User: The target is a type II toxin-antitoxin system MqsR family toxin from Gemmatimonadota: MGLRDVRVLLVDALESGRYQHQARQAQSEKNLLATEEISAAEVVALLHRCRGSEYSTSPLHFDPATTCHVFRPVQRGERWYIKAYFLSNDAVFISVHRAEH

The starting nanobody is: EVQLVESGGGVVQPGGSLRLSCAASGFTFGFGPMYWYRQAAGIERELIASIFYMGDANYADSVKGRFTISRDNSENTMYLQMNSLRAEDTGLYYCVKRNAVGGVGGRGRPIYHWGQGTLVTVSS

Predicted starting complex, target first:
């Protein structure tokens, strides 16, 4: 499953409200969607700007059989970092913020 | 601290236009959404427009199609373009900014900062 397929699923989840946010971990990760500092529609716009070279995957720390999807799109000269996985019918957002490195 | 200074209010005839500005400054300026509220005499404040960091905007039905909210993040400034003004648009217009404070997973308590208001009077 590549960027295009994952983007479709994630956009559908955002537009239908079928998403939630990862509970607090020992190390804090910024999630501007969870704090309502940016909107779901703004995350959708970011996902549509993501190019193939800006997409990657990694295993979820405590459940390595679950794939996390990482998006690093650029909008108006700002690079963003979006990390999410799927749980049943929902998207679960871990990170939504400007990339700092 | 965030400071908000509104400007652009004044007296205008019905059908006229005004452009309000809100200059935001402060050490903790961030991504939070911004809002325009208005208050007519003897009435509770009404949320009329909101805008998120990247420009996603919402409007009260009473102003939809006539007012346009925008923000310039590089200038830390928000605007309200008001067209086709009516007498019922008369009131004190407030700039408001929401900043998140600490917290993970959306548990941080937001702080709302309010400007002093700028007066708009629509009369012939």
């Amino acid at each position: 499953m590549g960027l295009r397929d994952v983007r479709v699923l994630l956009v559908d989840a955002l537009e239908s409200g079928r998403y939630q946010h990862q509970a607090r971990q020992a190390q804090s990760e910024k999630n501007l969607l969870a704090t309502e500092e940016i909107s779901a529609a703004e995350v959708v716009a970011l996902l549509h700007r993501c190019r193939g070279s800006e997409y990657s995957t990694s295993p979820l720390h405590f459940d390595p059989a679950t794939t996390c999807h990482v998006f690093r799109p650029v909008q108006r000269g700002e690079r963003w970092y979006i990390k999410a996985y799927f749980l049943s019918n929902d998207a679960v957002f871990i990170s939504v913020h400007r990339a700092e490195h | 601290e965030v400071q908000l200074v509104e400007s652009g209010g004044g007296v205008v005839q019905p059908g006229g236009s005004l452009r309000l500005s809100c200059a935001a400054s402060g050490f903790t300026f961030g991504f939070g959404p911004m809002y325009w509220y208005r208050q007519a005499a003897g009435i509770e404040r009404e949320l009329i427009a909101s805008i998120f960091y990247m420009g996603d905007a919402n409007y009260a039905d009473s102003v939809k199609g006539r007012f346009t909210i925008s923000r310039d993040n590089s200038e830390n400034t928000m605007y309200l373009q008001m067209n086709s003004l009516r007498a019922e648009d008369t009131g004190l217009y407030y700039c408001v900014k929401r900043n998140a404070v600490g917290g993970v997973g959306g548990r941080g308590r937001p702080i709302y900062h309010w400007g002093q208001g700028t007066l708009v009077t629509v009369s012939s």

Where is the site?

Reply: It centres on target residues Leu32 to Leu46, a glutamate-rich stretch of helix and loop, plus strand residues Glu78, Trp80 and Arg98. Numbering is sequential along each chain. All structures and binding effects here are computed estimates, not measurements. Each candidate carries nanobody replacements and is compared with the parent sequence, the best so far.

User: What about p.Met54Lys in CDR2 with p.Ala100Val in CDR3?

Reply: The starting nanobody has no reliable placement, so its contacts are unknown. Predicted binding is weaker. This candidate's placement is also uncertain, leaving the loss unexplained.

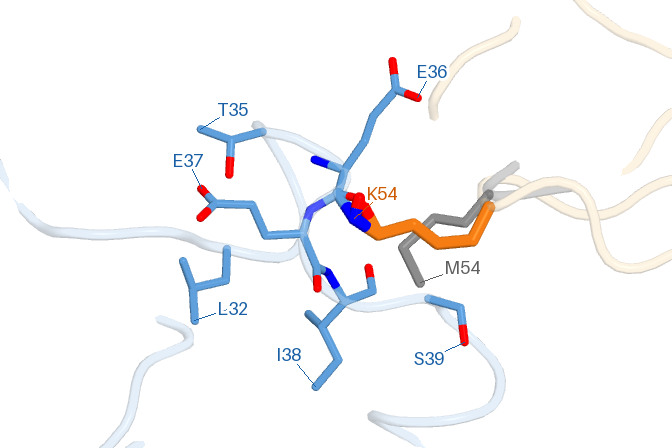
Overlay of p.Met54Lys near target Glu37 and Ile38, with the old side chain gray, the new orange and target residues blue. These views use one predicted model apiece and draw its polar contacts as dashes; the description keeps to bonds found in a majority of the models.

User: And p.Phe52Ala with p.Met54Phe, both in CDR2?

Reply: The old contacts are again unknown. The pair is predicted to be deleterious, with no dependable structure to say why.

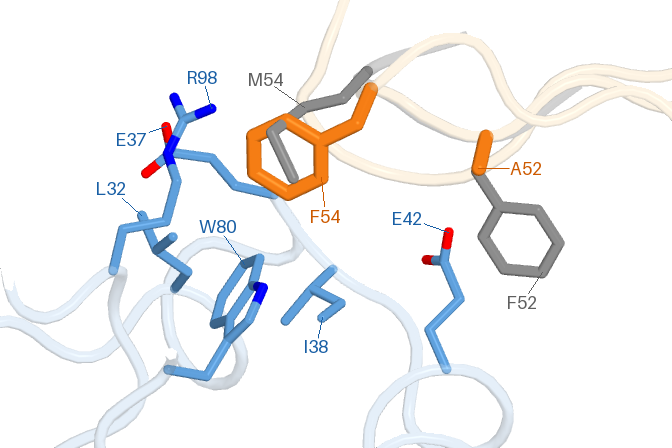
Overlay of p.Phe52Ala and p.Met54Phe near target Ile38 and Trp80.

User: How does p.Met54Leu fare?

Reply: Met54 has no assignable partners. Predicted binding is stronger, and this becomes the parent sequence. Leu54 rests against target Glu42, Leu46 and Trp80, and its backbone hydrogen-bonds to Glu42. Branched, nonpolar leucine probably fits this partly hydrophobic patch better than flexible methionine.

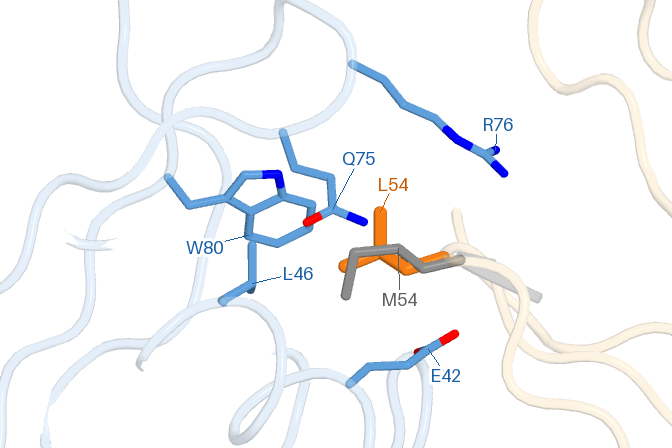
p.Met54Leu beside target Glu42, Leu46 and Trp80.

User: What does p.Phe52Ser do?

Reply: Phe52 lies against target Ile38, Ser39 and Glu42. Predicted binding is much weaker, and the placement becomes unreliable. Serine is probably too small to cover that surface.

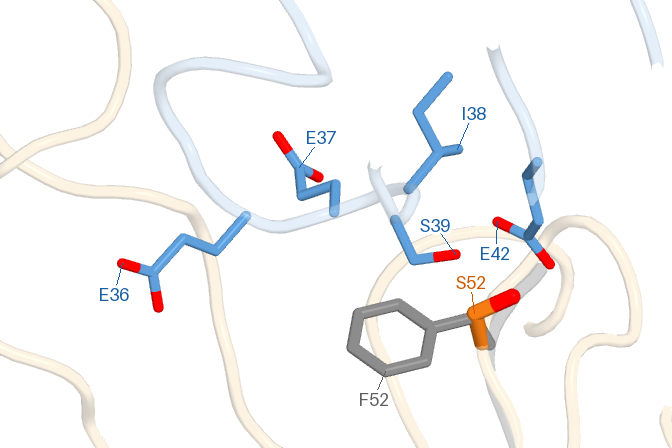
p.Phe52Ser overlaid near target Ile38 and Ser39.

User: And p.Phe52Thr?

Reply: Removing the same ring contacts is predicted to be strongly deleterious. No clear pose emerges; threonine's extra methyl apparently cannot substitute for a ring.

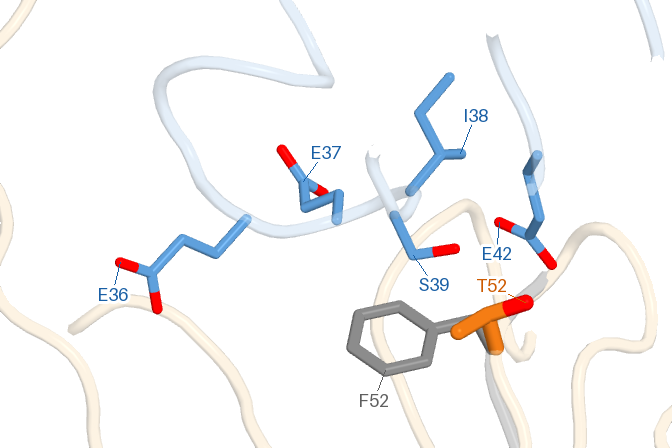
p.Phe52Thr overlaid near target Ile38 and Glu42.

User: What about p.Phe52Lys with p.Tyr53Asp?

Reply: Alongside Phe52's contacts, Tyr53 touches target Ile38 and Trp80 and hydrogen-bonds to Glu78. Predicted binding is far weaker, with no settled pose. Exchanging both rings for charges likely costs packing, though their effects cannot be separated.

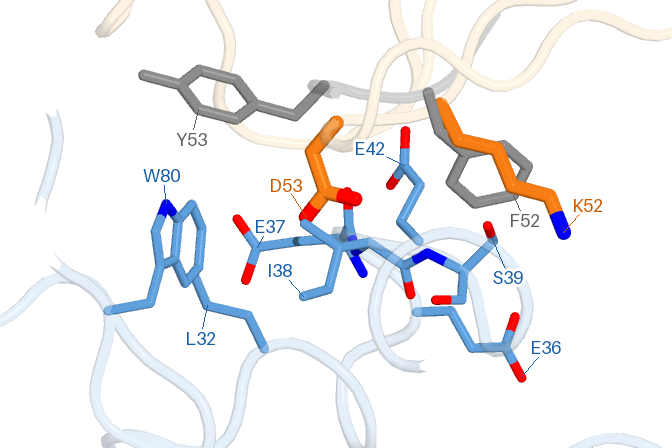
p.Phe52Lys and p.Tyr53Asp overlaid near target Ile38 and Trp80.

User: How about p.Asp56Leu in CDR2?

Reply: Asp56 hydrogen-bonds to target Ser39 and meets target Glu42 through packing and a backbone hydrogen bond. The replacement is predicted to be highly deleterious. Its contacts are uncertain, but leucine's side chain cannot hydrogen-bond to a serine, a plausible cause.

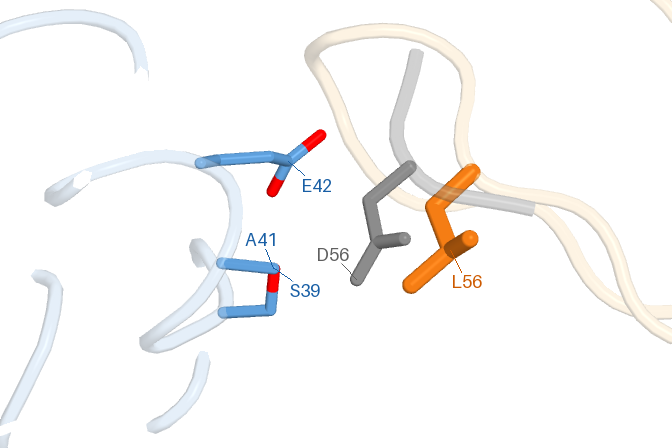
p.Asp56Leu beside target Ser39, Ala41 and Glu42.

User: And p.Leu54Lys?

Reply: Leu54 sits against target Glu42, Leu46 and Trp80. With lysine, predicted binding is much weaker and the pose is doubtful. A charge probably suits the nonpolar patch poorly, despite the nearby glutamate.

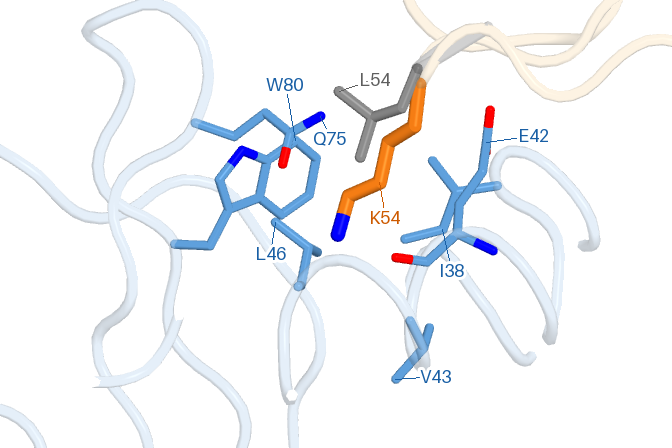
p.Leu54Lys overlaid near target Leu46 and Trp80.

User: What of p.Phe31Arg and p.Pro33Tyr in CDR1, with p.Arg107Trp in CDR3?

Reply: Phe31 contacts target Leu32, Glu37 and Arg98, Pro33 grazes target Glu36 and Glu37, and Arg107 has no consistent partner. Together they are predicted to be strongly deleterious, leaving no trustworthy pose. Lost ring packing or added bulk could be responsible.

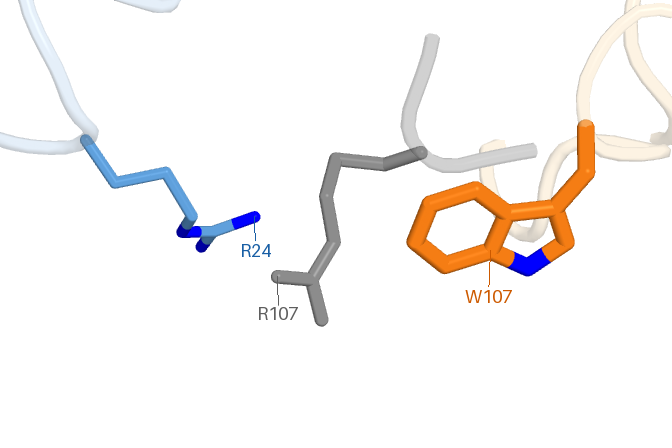
p.Arg107Trp overlaid near target Arg24.

User: And p.Phe52Leu, p.Tyr53His and p.Arg98Tyr?

Reply: Both old rings touch target Ile38, while nanobody Arg98, in CDR3, hydrogen-bonds to the backbone of target Thr35. Predicted binding is far weaker. The new contacts are unclear, and no single replacement can be blamed.

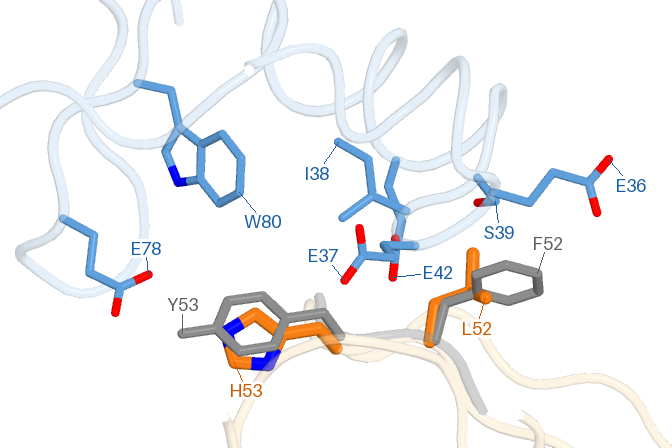
p.Phe52Leu and p.Tyr53His overlaid near target Ile38, Glu78 and Trp80.

User: What about p.Phe52Trp with p.Asp56Arg?

Reply: Both old residues meet target Ser39 and Glu42. This candidate is predicted to be highly deleterious and cannot be placed reliably. Two larger side chains may crowd that spot.

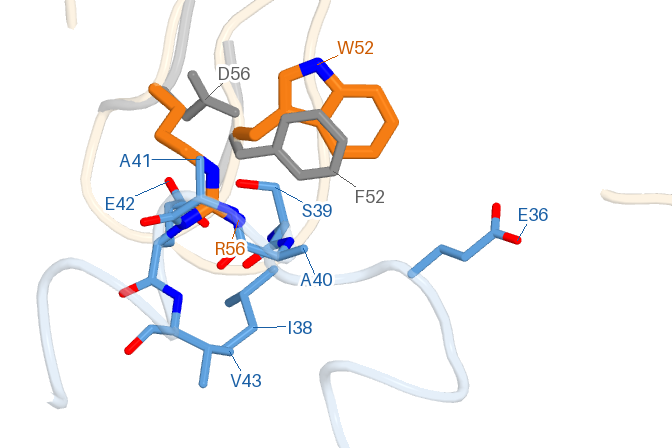
p.Phe52Trp and p.Asp56Arg overlaid near target Ser39 and Glu42.

User: And p.Phe52Met with p.Leu54Asp?

Reply: Between them, the old residues cover target Ile38, Ser39, Glu42, Leu46 and Trp80. Predicted binding is much weaker, without a clear pose. Aspartate may repel target Glu42, and losing the ring may also matter.

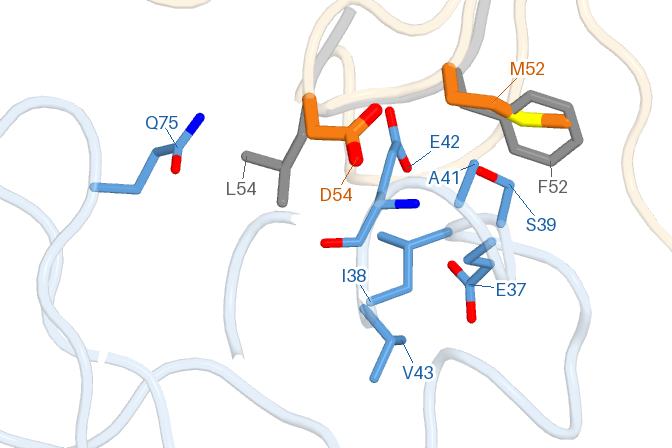
p.Phe52Met and p.Leu54Asp overlaid near target Ile38 and Glu42.

User: How does p.Ala100Ile fare?

Reply: Ala100 only brushes target Glu37. The replacement is predicted to be beneficial and joins the parent sequence. Ile100 lies against target Thr35 and Glu37, so longer reach probably helps.

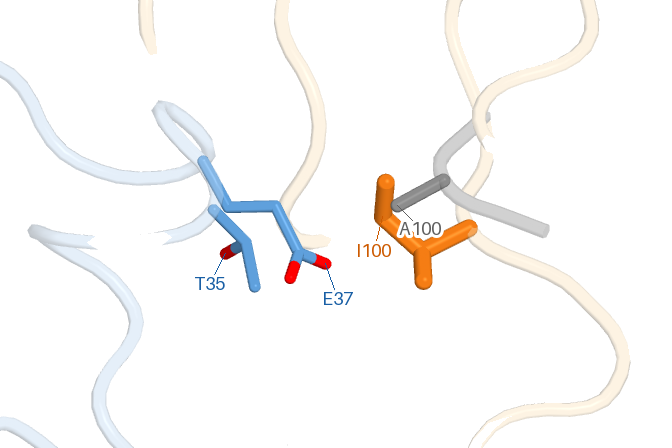
p.Ala100Ile beside target Thr35 and Glu37.

User: What about p.Gly32Tyr in CDR1 with p.Gly105Tyr in CDR3?

Reply: Gly32 lightly touches target Glu37, and Gly105 skims target Arg24 and Ser28. Predicted binding is far weaker, with uncertain placement. The rings may lack room, or the loops may need glycine's flexibility.

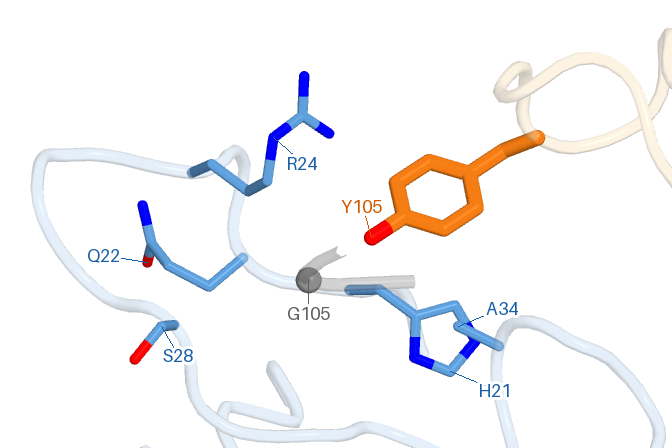
p.Gly105Tyr overlaid near target Arg24 and Ser28.

User: And p.Gly103Phe, p.Gly108Pro and p.Pro110His, all in CDR3?

Reply: None of the old residues has a lasting target contact. Predicted binding is stronger, so all three enter the parent sequence. Phe103 meets target Ala34 and Thr35, and Pro108 meets target Thr35 and Glu36. His110 touches target Glu36 and hydrogen-bonds to the Thr35 backbone, while nanobody Arg98 shifts its bond to the Glu36 backbone. Broader coverage probably explains the shared gain.

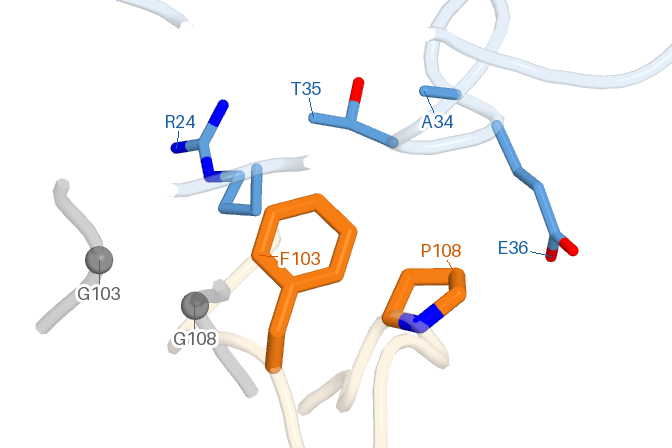
Overlay of p.Gly103Phe and p.Gly108Pro near target Ala34, Thr35 and Glu36.

User: What does p.Asp56Ile do?

Reply: Asp56 still bonds to target Ser39 and Glu42. Isoleucine is predicted to be strongly deleterious, with no dependable pose. As with leucine, the missing polar group is the likely cause.

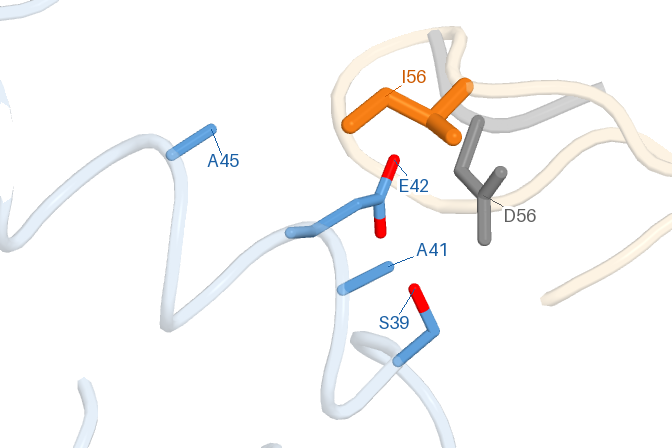
p.Asp56Ile beside target Ser39 and Glu42.

User: How about p.Phe52His with p.Phe103Tyr?

Reply: Phe52 now covers target Glu37, Ile38, Ser39 and Glu42, and Phe103 covers target Ala34 and Thr35. Predicted binding is weaker. His52 keeps most of that packing and bonds to the backbone of target Glu36, but Tyr103 moves to target Ser28, His110 loses its contacts, and Pro108 leaves target Glu36. These losses may outweigh new contacts from nanobody Phe31, Gly32 and Arg98.

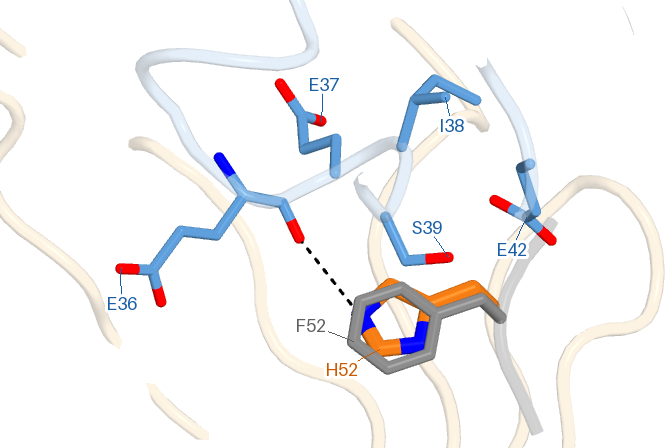
p.Phe52His beside target Glu36, Ile38 and Glu42.

User: And p.Phe52Ser on the current parent sequence?

Reply: Phe52 has the contacts just described. Again, predicted binding is much weaker and the pose unreliable. The revised CDR3 apparently cannot compensate for the missing ring.

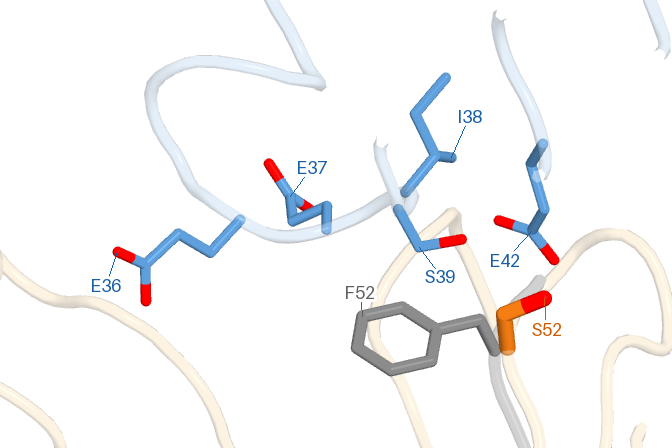
p.Phe52Ser overlaid near target Glu37, Ile38 and Ser39.

User: What about p.Phe52Tyr with p.Ile100Asn?

Reply: Phe52 covers that same surface, and Ile100 now touches only target Thr35. The pair is predicted to be beneficial and is kept. Tyr52 preserves the ring's contacts and Asn100 reaches target Thr35 and Glu37, although His110 loses its bond to target Thr35 and its packing against Glu36. Added polarity may suit this acidic surface, but neither replacement is isolated.

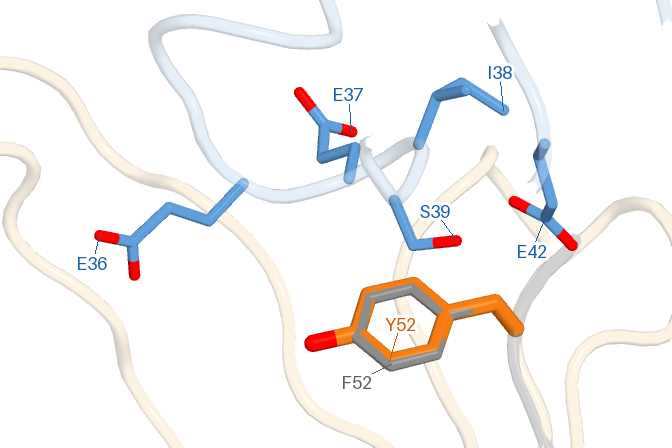
p.Phe52Tyr beside target Glu37, Ile38, Ser39 and Glu42.

User: Which candidate ranks highest overall?

Reply: That last one, whose predicted binding is far stronger than the starting nanobody's, with a confidently modelled interface. It carries p.Phe52Tyr, p.Met54Leu, p.Ala100Asn, p.Gly103Phe, p.Gly108Pro and p.Pro110His.

Its sequence is: EVQLVESGGGVVQPGGSLRLSCAASGFTFGFGPMYWYRQAAGIERELIASIYYLGDANYADSVKGRFTISRDNSENTMYLQMNSLRAEDTGLYYCVKRNNVGFVGGRPRHIYHWGQGTLVTVSS

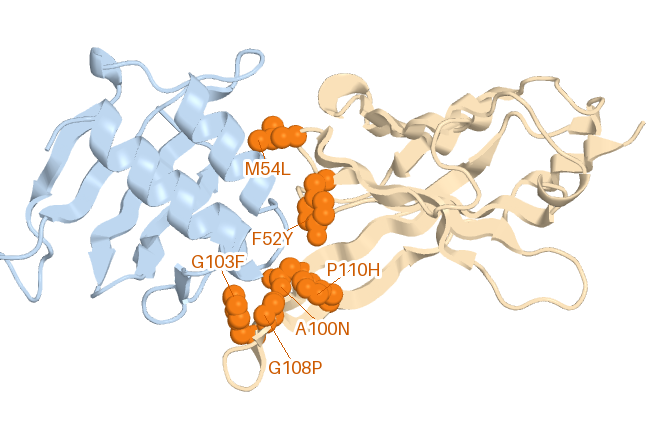
The whole final complex, with the target pale blue, the nanobody pale orange and side chains that differ from the start as orange spheres.

User: What does this target want from a binder?

Reply: The predictions favor a CDR2 anchored around target Ile38, Ser39 and Glu42. That means phenylalanine or tyrosine at nanobody position 52, leucine at 54 against target Leu46 and Trp80, and aspartate at 56 to hydrogen-bond with target Ser39. Nanobody Phe31 and Tyr53 add aromatic packing, and nanobody Arg98 bonds to the target backbone, though these are only varied in combinations.

In CDR3, the predictions favor covering target Ala34 to Glu37. Isoleucine serves at position 100, as does asparagine when paired with Tyr52. Phe103, Pro108 and His110 help as a group, with His110 hydrogen-bonding to target Glu36 in the final model.

They disfavor small polar residues at nanobody position 52, charges at 54, aliphatic side chains at 56, and tyrosines replacing Gly32 and Gly105 together.